Fitting a nanobody to a Brevundimonas nucleoside-triphosphatase

A surface that mixes oily patches, exposed backbone and both kinds of charge is awkward to bind, because a side chain that suits one spot may be unwelcome at the next. This site on a nucleoside-triphosphatase from Brevundimonas poses that problem, with leucines and a tryptophan lying among arginines and glutamates.

Target sequence: MGRRPLSPVPPAPGATLVLHGPVGGGKTPRASDLARAAALSGRRVGGVLALKTPAGRRYHDLWTGEEMAKEPAVDGEPVIEVGRFRFRAAAFAWAGQRIATAVAAGADLVIIDEVGPLELRGAGLAAALDALPPGLARVLLVRTGLEDAAAARFAVGPVAFDPPRD

Starting nanobody: QVQLQESGGGLVQAGGSLRLSCTTSGFTDGLTIYSWFRQAPGEEREFVGRINLLSGPKRYADSVKGRFTISRDNAKNTFYLQMNSLKTEDTAVYYCAARRLFSDDDYWGQGTQVTVSS

A model of the two together, with the target as the first chain:
């Protein structure tokens, strides 16, 4: 079902956009379109996208274009388990550091892919989100059902939803 | 299908300058990450620099920082590698590459020879 907006609008300074949808429903492609639109309008975009390709799952650092594999973990490497997946704990640490680095270097918008149950429990990317300056505009990618919890935990300023709600 | 074509290679004296061009054509929607690489005979392909259209700073290999600059002309579907203060060790075939964010595979140009004479 083709409900995704053609061109999501980046949040204003000091605001939060909750970019929501079902698992596998195109949130990451929508976030990449938003990042491009924001960059073209002169915004300095940081944050991470969680990419899935035939080669596997990895984080993409919007600030530098560098990437870090989330899987597979080698024996003895610390892991974070999400459902049946075993992700490298180092990948989450790397992503958090990349978010922080972009902010320190002058990003005025960060895109976080994603805020899920792990982050709502204070793990995963939660520490990086908690460390964001309170005036920094942010886009939170959130699966359907978690929108209100993610906004309550991590949003700043006015909160908008894409797709819009009631 | 995406096609990349390099141009602007050639022979140049050490200390000189050269500008390489990479023109993209075909179905280019979604191309996001644009890179230059080089390969000297008998060596592995080496990263030179990258521009990511989603975000901020360009990235360069340490060996070329301060001498090489990547730029892009969106109207012409072309990106460039400006090479200044060239050294004999910059002699290589230079390749441009482009990738969609959600792809594992780069599209590659054919390469253009740069030869720096002393």
């Amino acid at each position: 079902m083709g409900r995704r907006p053609l061109s999501p609008v980046p949040p204003a300074p000091g605001a939060t956009l909750v970019l929501h949808g079902p698992v596998g429903g195109g949130k990451t492609p929508r976030a990449s379109d938003l990042a491009r639109a924001a960059a073209l309008s002169g915004r300095r975009v940081g944050g991470v996208l969680a990419l899935k390709t035939p080669a596997g799952r990895r984080y993409h650092d919007l600030w530098t274009g560098e990437e870090m594999a989330k899987e597979p973990a080698v024996d003895g490497e610390p892991v974070i388990e999400v459902g049946r997946f075993r992700f490298r704990a180092a990948a989450f640490a790397w992503a958090g550091q990349r978010i922080a680095t972009a902010v320190a270097a002058g990003a005025d918008l960060v895109i976080i892919d994603e805020v899920g149950p792990l982050e709502l429990r204070g793990a995963g990317l939660a520490a990086a989100l908690d460390a964001l300056p309170p005036g920094l505009a942010r886009v939170l990618l959130v699966r359907t059902g978690l929108e209100d919890a993610a906004a309550a935990r991590f949003a700043v300023g006015p909160v908008a939803f894409d797709p819009p709600r009631d | 299908q995406v096609q990349l074509q390099e141009s602007g290679g050639g022979l140049v004296q050490a200390g000189g300058s050269l500008r390489l061009s990479c023109t993209t054509s075909g179905f280019t929607d979604g191309l996001t990450i644009y890179s230059w690489f080089r390969q000297a005979p008998g060596e592995e392909r080496e990263f030179v620099g990258r521009i990511n259209l989603l975000s901020g700073p360009k990235r360069y290999a340490d060996s070329v920082k301060g001498r090489f600059t990547i730029s892009r002309d969106n109207a012409k579907n072309t990106f460039y590698l400006q090479m200044n203060s060239l050294k004999t060790e910059d002699t290589a075939v230079y390749y441009c590459a482009a990738r969609r964010l959600f792809s594992d595979d780069d599209y590659w140009g054919q390469g253009t020879q740069v030869t720096v004479s002393s």

Everything said here about binding is inferred from computed structures, with no experimental measurement. Residues are numbered sequentially along each chain, not by an antibody scheme. Each mutant is built on and compared with the template, the best design so far.

The first mutant changes leucine 54 to glutamine, arginine 59 to glutamine and phenylalanine 102 to methionine, and comes out far behind in the prediction. In the starting nanobody's CDR2, Leu54 rests against target Ser32, Arg36 and Leu62, while Arg59 forms a salt bridge with target Glu66. Phe102, in CDR3, covers target Thr28, Pro29 and Leu51. The mutant cannot be placed reliably. Losing nonpolar surface and a charge pair may explain this, but no single substitution can be blamed.

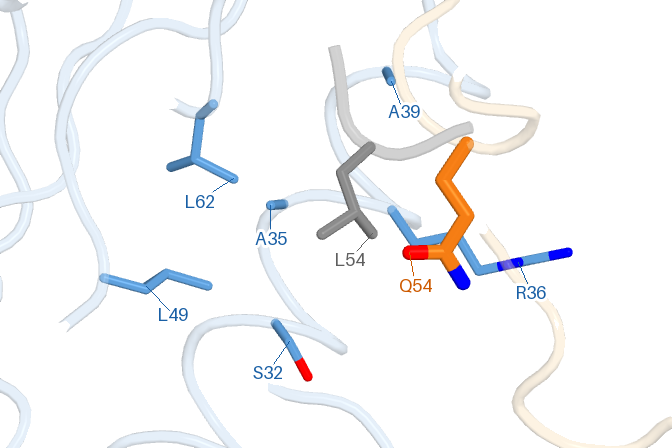
Leucine 54 to glutamine is overlaid on the earlier design's pose, with the old side chain gray, the new one orange and target residues, including Ser32, Arg36 and Leu62, blue. Throughout, dashed lines are the polar contacts of just the one model drawn; some don't hold up in repeat predictions, and the text doesn't count them.

Changing proline 57 to alanine, lysine 58 to threonine and phenylalanine 102 to leucine makes binding more likely, by the model. Ala57 touches target Trp63 as proline does, and neither residue at 58 makes a lasting contact. Leu102 lies against target Pro29 and Ser32, leaving Thr28 and Leu51. The whole nanobody shifts, and CDR2 loses a hydrogen bond to target His60 while gaining others to Arg44 and the backbone of Val45 and Trp63. That rearrangement may matter more than any one substitution. All three enter the template.

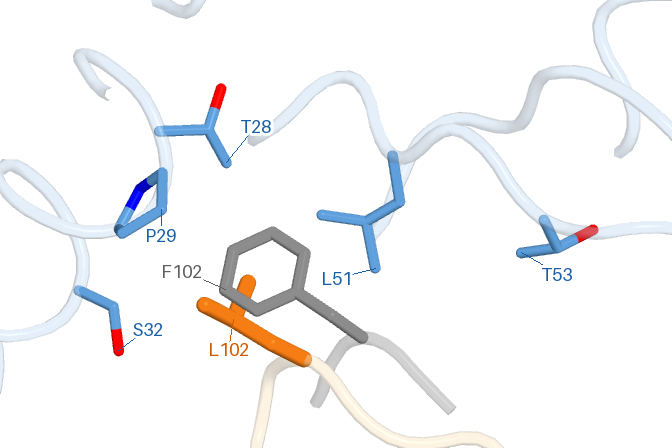
Phenylalanine 102 to leucine is shown near target Thr28, Pro29, Ser32 and Leu51.

The next mutant, asparagine 52 to serine with serine 55 to alanine, falls behind in the prediction. In the template, both CDR2 side chains hydrogen-bond to the backbone of target Trp63. Ser52 keeps only the bond to target Leu62, and Ala55 still touches Trp63 but has no hydroxyl to offer. New packing elsewhere apparently cannot make up for the missing bonds.

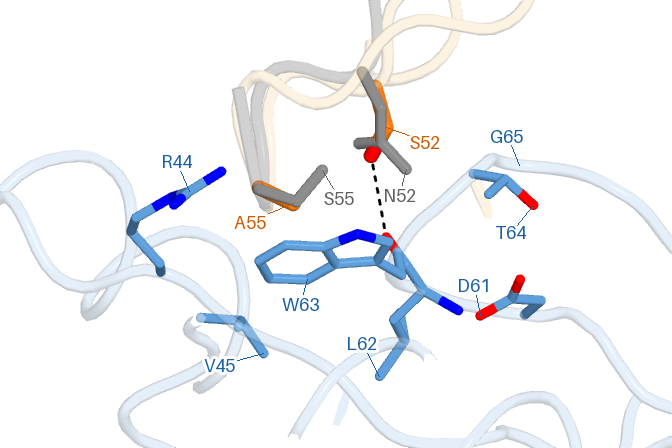
Asparagine 52 to serine and serine 55 to alanine appear beside target Arg44, Leu62 and Trp63.

With leucine 102 to asparagine, the model finds binding far less likely. Leucine sits against target Pro29 and Ser32, whereas the mutant has no dependable position on the target. Asparagine is similar in size, so the likely trouble is a polar amide facing the nonpolar proline ring.

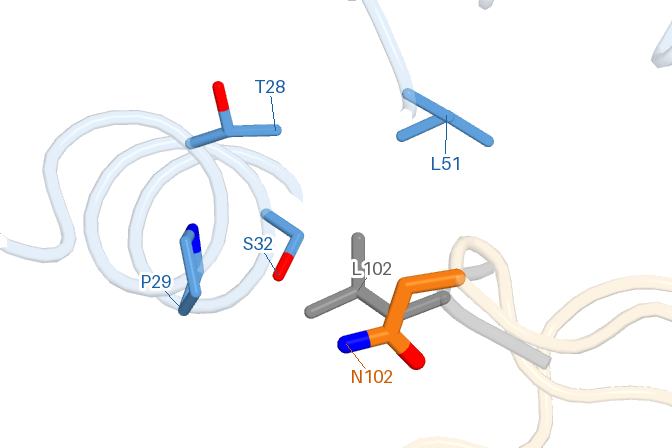
Leucine 102 to asparagine is drawn with target Thr28, Pro29, Ser32 and Leu51.

Threonine 58 to leucine together with aspartate 104 to arginine comes out ahead in the prediction. Position 58 still makes no consistent contact. In CDR3, Asp104 lies near the like charge of target Glu67, and arginine turns that encounter into a salt bridge, although it approaches target Arg58. Binder Leu101 also moves from target Ser32 and Leu62 to Leu51. The new charge pair may help, but this mutant cannot separate the two substitutions. Both are carried forward.

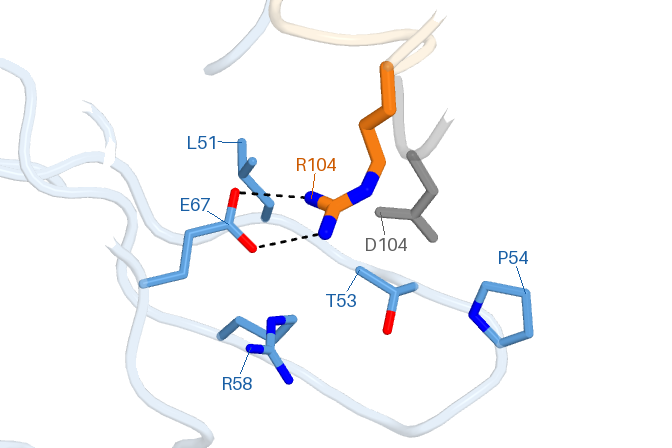
Aspartate 104 to arginine is shown among target Thr53, Arg58 and Glu67.

Changing leucine 102 to serine leaves the nanobody less likely to bind, by the model. Serine still touches target Pro29 but loses Ser32, and neighboring binder Leu101 leaves target Leu51. As with asparagine, a polar group seems a poor replacement for leucine, though the contacts do not explain why serine costs less.

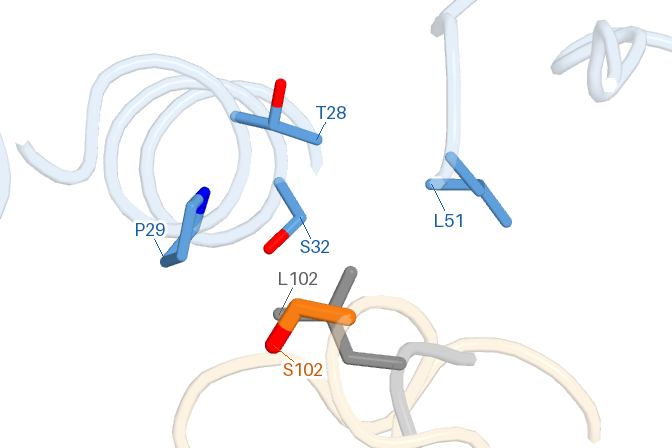
Leucine 102 to serine appears beside target Pro29 and Ser32.

Glycine 30 to lysine, in CDR1, finishes about level with the template in the prediction. Glycine only grazes target Arg36, while lysine forms a salt bridge with target Asp33. An exposed charge pair often gains little over contact with water, and binder Leu101 again loses target Leu51, which may offset any benefit. Glycine stays.

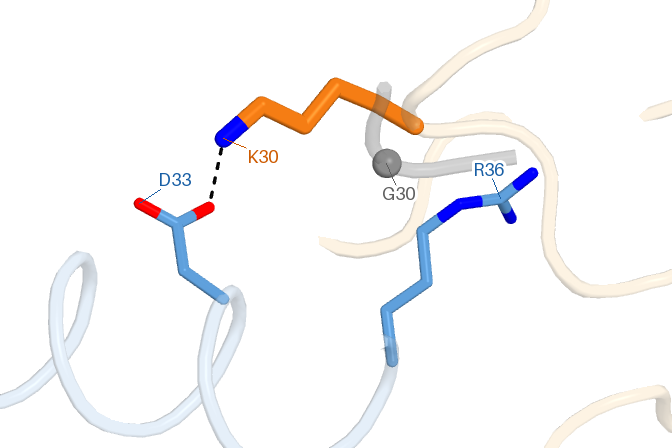
Glycine 30 to lysine is drawn with target Asp33 and Arg36.

The prediction puts leucine 53 to lysine far behind. This CDR2 leucine nestles against target Arg36, Ala39 and Leu40, and with lysine no convincing complex emerges. A positive charge probably fits badly on a largely nonpolar patch bordered by an arginine.

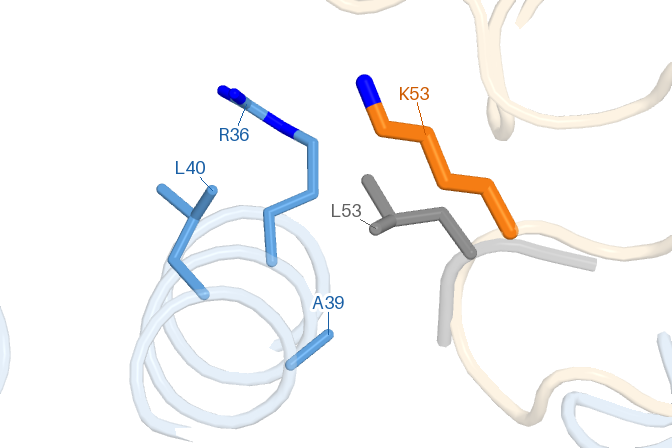
Leucine 53 to lysine is shown against target Arg36, Ala39 and Leu40.

The prediction puts glycine 56 to arginine ahead. Where glycine merely brushes target Arg44, the CDR2 arginine lies along it and hydrogen-bonds to the backbone of target Gly42. Arginines can stack despite their like charges, and here the added contacts appear to outweigh the repulsion. Binder Arg99 also gains a bond to the backbone of target Gly65. Arg56 joins the template.

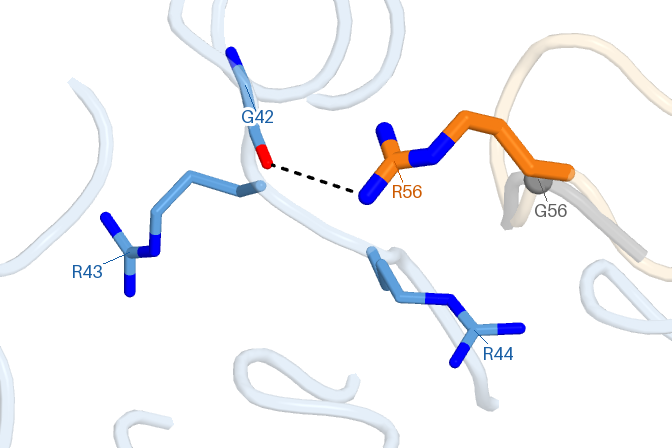
Glycine 56 to arginine appears beside target Gly42, Arg43 and Arg44.

Leucine 54 to phenylalanine leaves the modelled chance of binding about the same. The ring keeps leucine's contacts with target Ala35 and Arg36 and adds Leu62, while the main-chain hydrogen bond to target Val45 survives. Elsewhere, some contacts form and others lapse. There seems to be room for a larger nonpolar group but no reward for it, and leucine is retained.

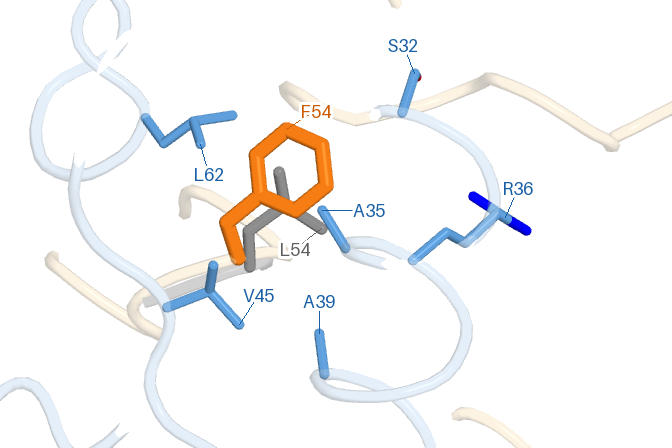
Leucine 54 to phenylalanine is drawn among target Ala35, Arg36, Val45 and Leu62.

A mutant changing glycine 30 to glutamine comes out roughly even in the prediction. Glutamine reaches beyond glycine to hydrogen-bond with target Ser32 and Asp33, but binder Leu54 loses target Arg36 and binder Leu101 loses target Leu49. As with lysine here, added polar contacts bring no evident net gain, and the template is unchanged.

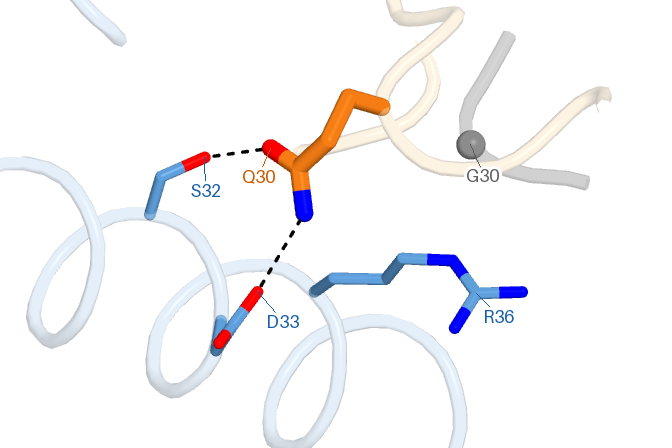
Glycine 30 to glutamine is shown with target Ser32, Asp33 and Arg36.

Changing arginine 104 to glutamate makes little difference to predicted binding. Glutamate gives up the salt bridge to target Glu67, removes the repulsion with target Arg58 and still rests on target Thr53. Between two opposite charges, either sign may have both a benefit and a cost, so the salt bridge looks dispensable. The template keeps arginine.

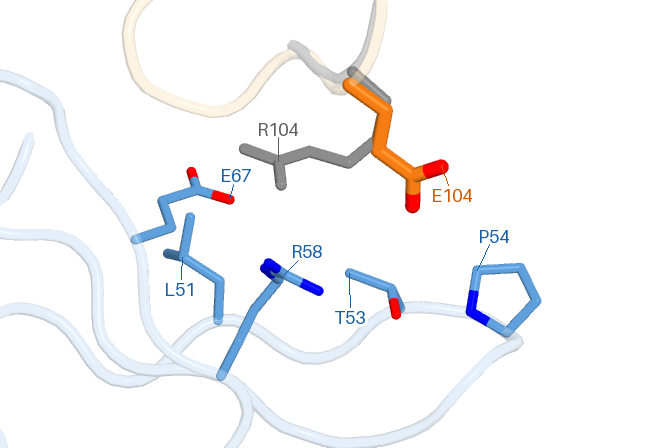
Arginine 104 to glutamate appears among target Thr53, Arg58 and Glu67.

With isoleucine 33 to leucine, in CDR1, the nanobody is more likely to bind, by the model. Isoleucine only skims target His60 and Gly65, whereas leucine settles against Gly65. Moving the branch one carbon outward may improve the fit over a residue that has no side chain. Leu33 is carried forward, even though CDR3 loses contacts with target Gly65 and Thr53.

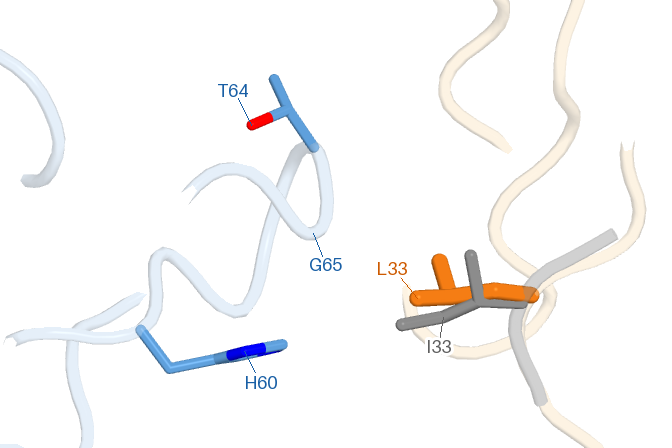
Isoleucine 33 to leucine is drawn with target His60, Thr64 and Gly65.

Alanine 57 to leucine moves ahead in the prediction. Alanine touches only target Trp63, while leucine spans Trp63 and Thr64, plausibly shielding more of this loop from water. In CDR3, Arg104 gains contact with target Leu51 and Thr53 as Leu101 leaves target Ser32 and Leu62. Leu57 enters the template.

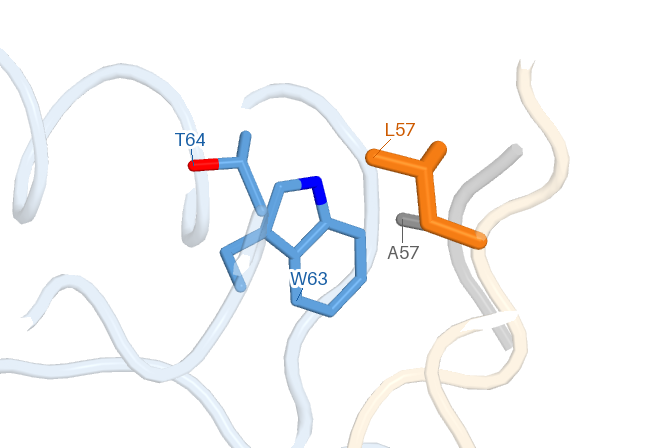
Alanine 57 to leucine is shown beside target Trp63 and Thr64.

Arginine 104 to aspartate, which restores the starting residue, comes out behind in the prediction. Aspartate forms a salt bridge with target Arg58 but loses arginine's bridge to Glu67 and its packing against Leu51, Thr53 and Glu67. Since glutamate is tolerated in an earlier template, reach and packing probably matter more than charge. Arginine stays.

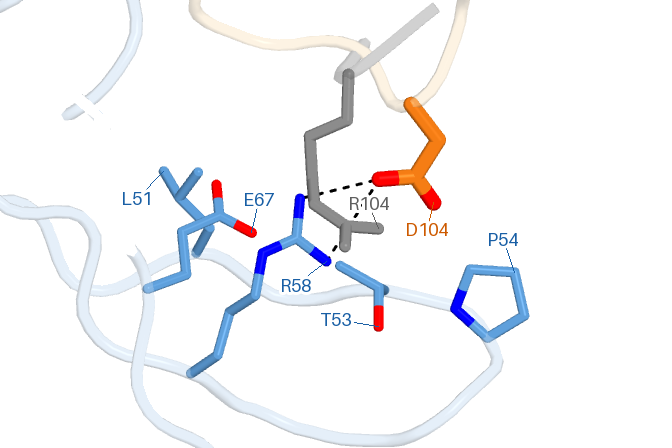
Arginine 104 to aspartate appears with target Leu51, Thr53, Arg58 and Glu67.

The best design overall is the template that gains Leu57. It differs from the start at Leu33, Arg56, Leu57, Leu58, Leu102 and Arg104, and comes out far ahead of it in the prediction, with a confidently modelled interface.

Final nanobody: QVQLQESGGGLVQAGGSLRLSCTTSGFTDGLTLYSWFRQAPGEEREFVGRINLLSRLLRYADSVKGRFTISRDNAKNTFYLQMNSLKTEDTAVYYCAARRLLSRDDYWGQGTQVTVSS

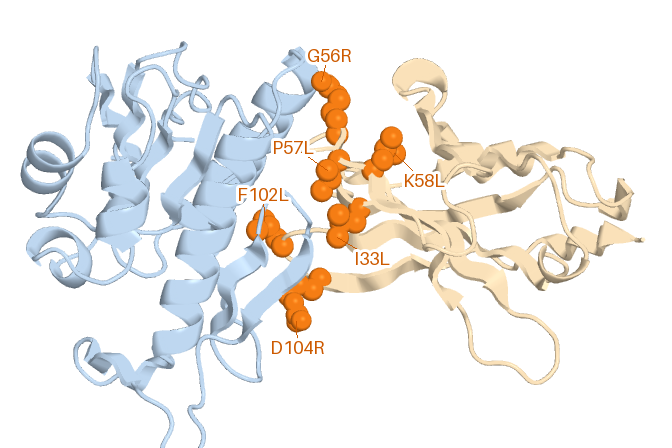
The final complex shows the target in pale blue and the binder in pale orange, with side chains that differ from the start as orange spheres.

Against this target, the predictions favor a CDR2 that combines hydrogen bonds to the target's backbone with nonpolar packing. Binder Asn52 and Ser55 supply small polar groups for the backbone around target Leu62 and Trp63, Arg56 reaches target Gly42, and Arg59 pairs with target Glu66. Around them, the model favors leucine at 53, leucine or phenylalanine at 54, and leucine at 57 over target Trp63 and Thr64. Binder Leu58 has no demonstrated role of its own.

In the other loops, the predictions favor leucine at 33 against target Gly65, leucine at 102 against target Pro29 and Ser32, and a side chain at 104 long enough to pack near target Thr53. Binder Leu101, never varied, covers target Leu49 and His60. The model disfavors lysine at 53, small polar residues at 102, aspartate at 104 and trimming the hydrogen-bonding pair at 52 and 55, while extra polar contacts from position 30 earn no clear predicted advantage.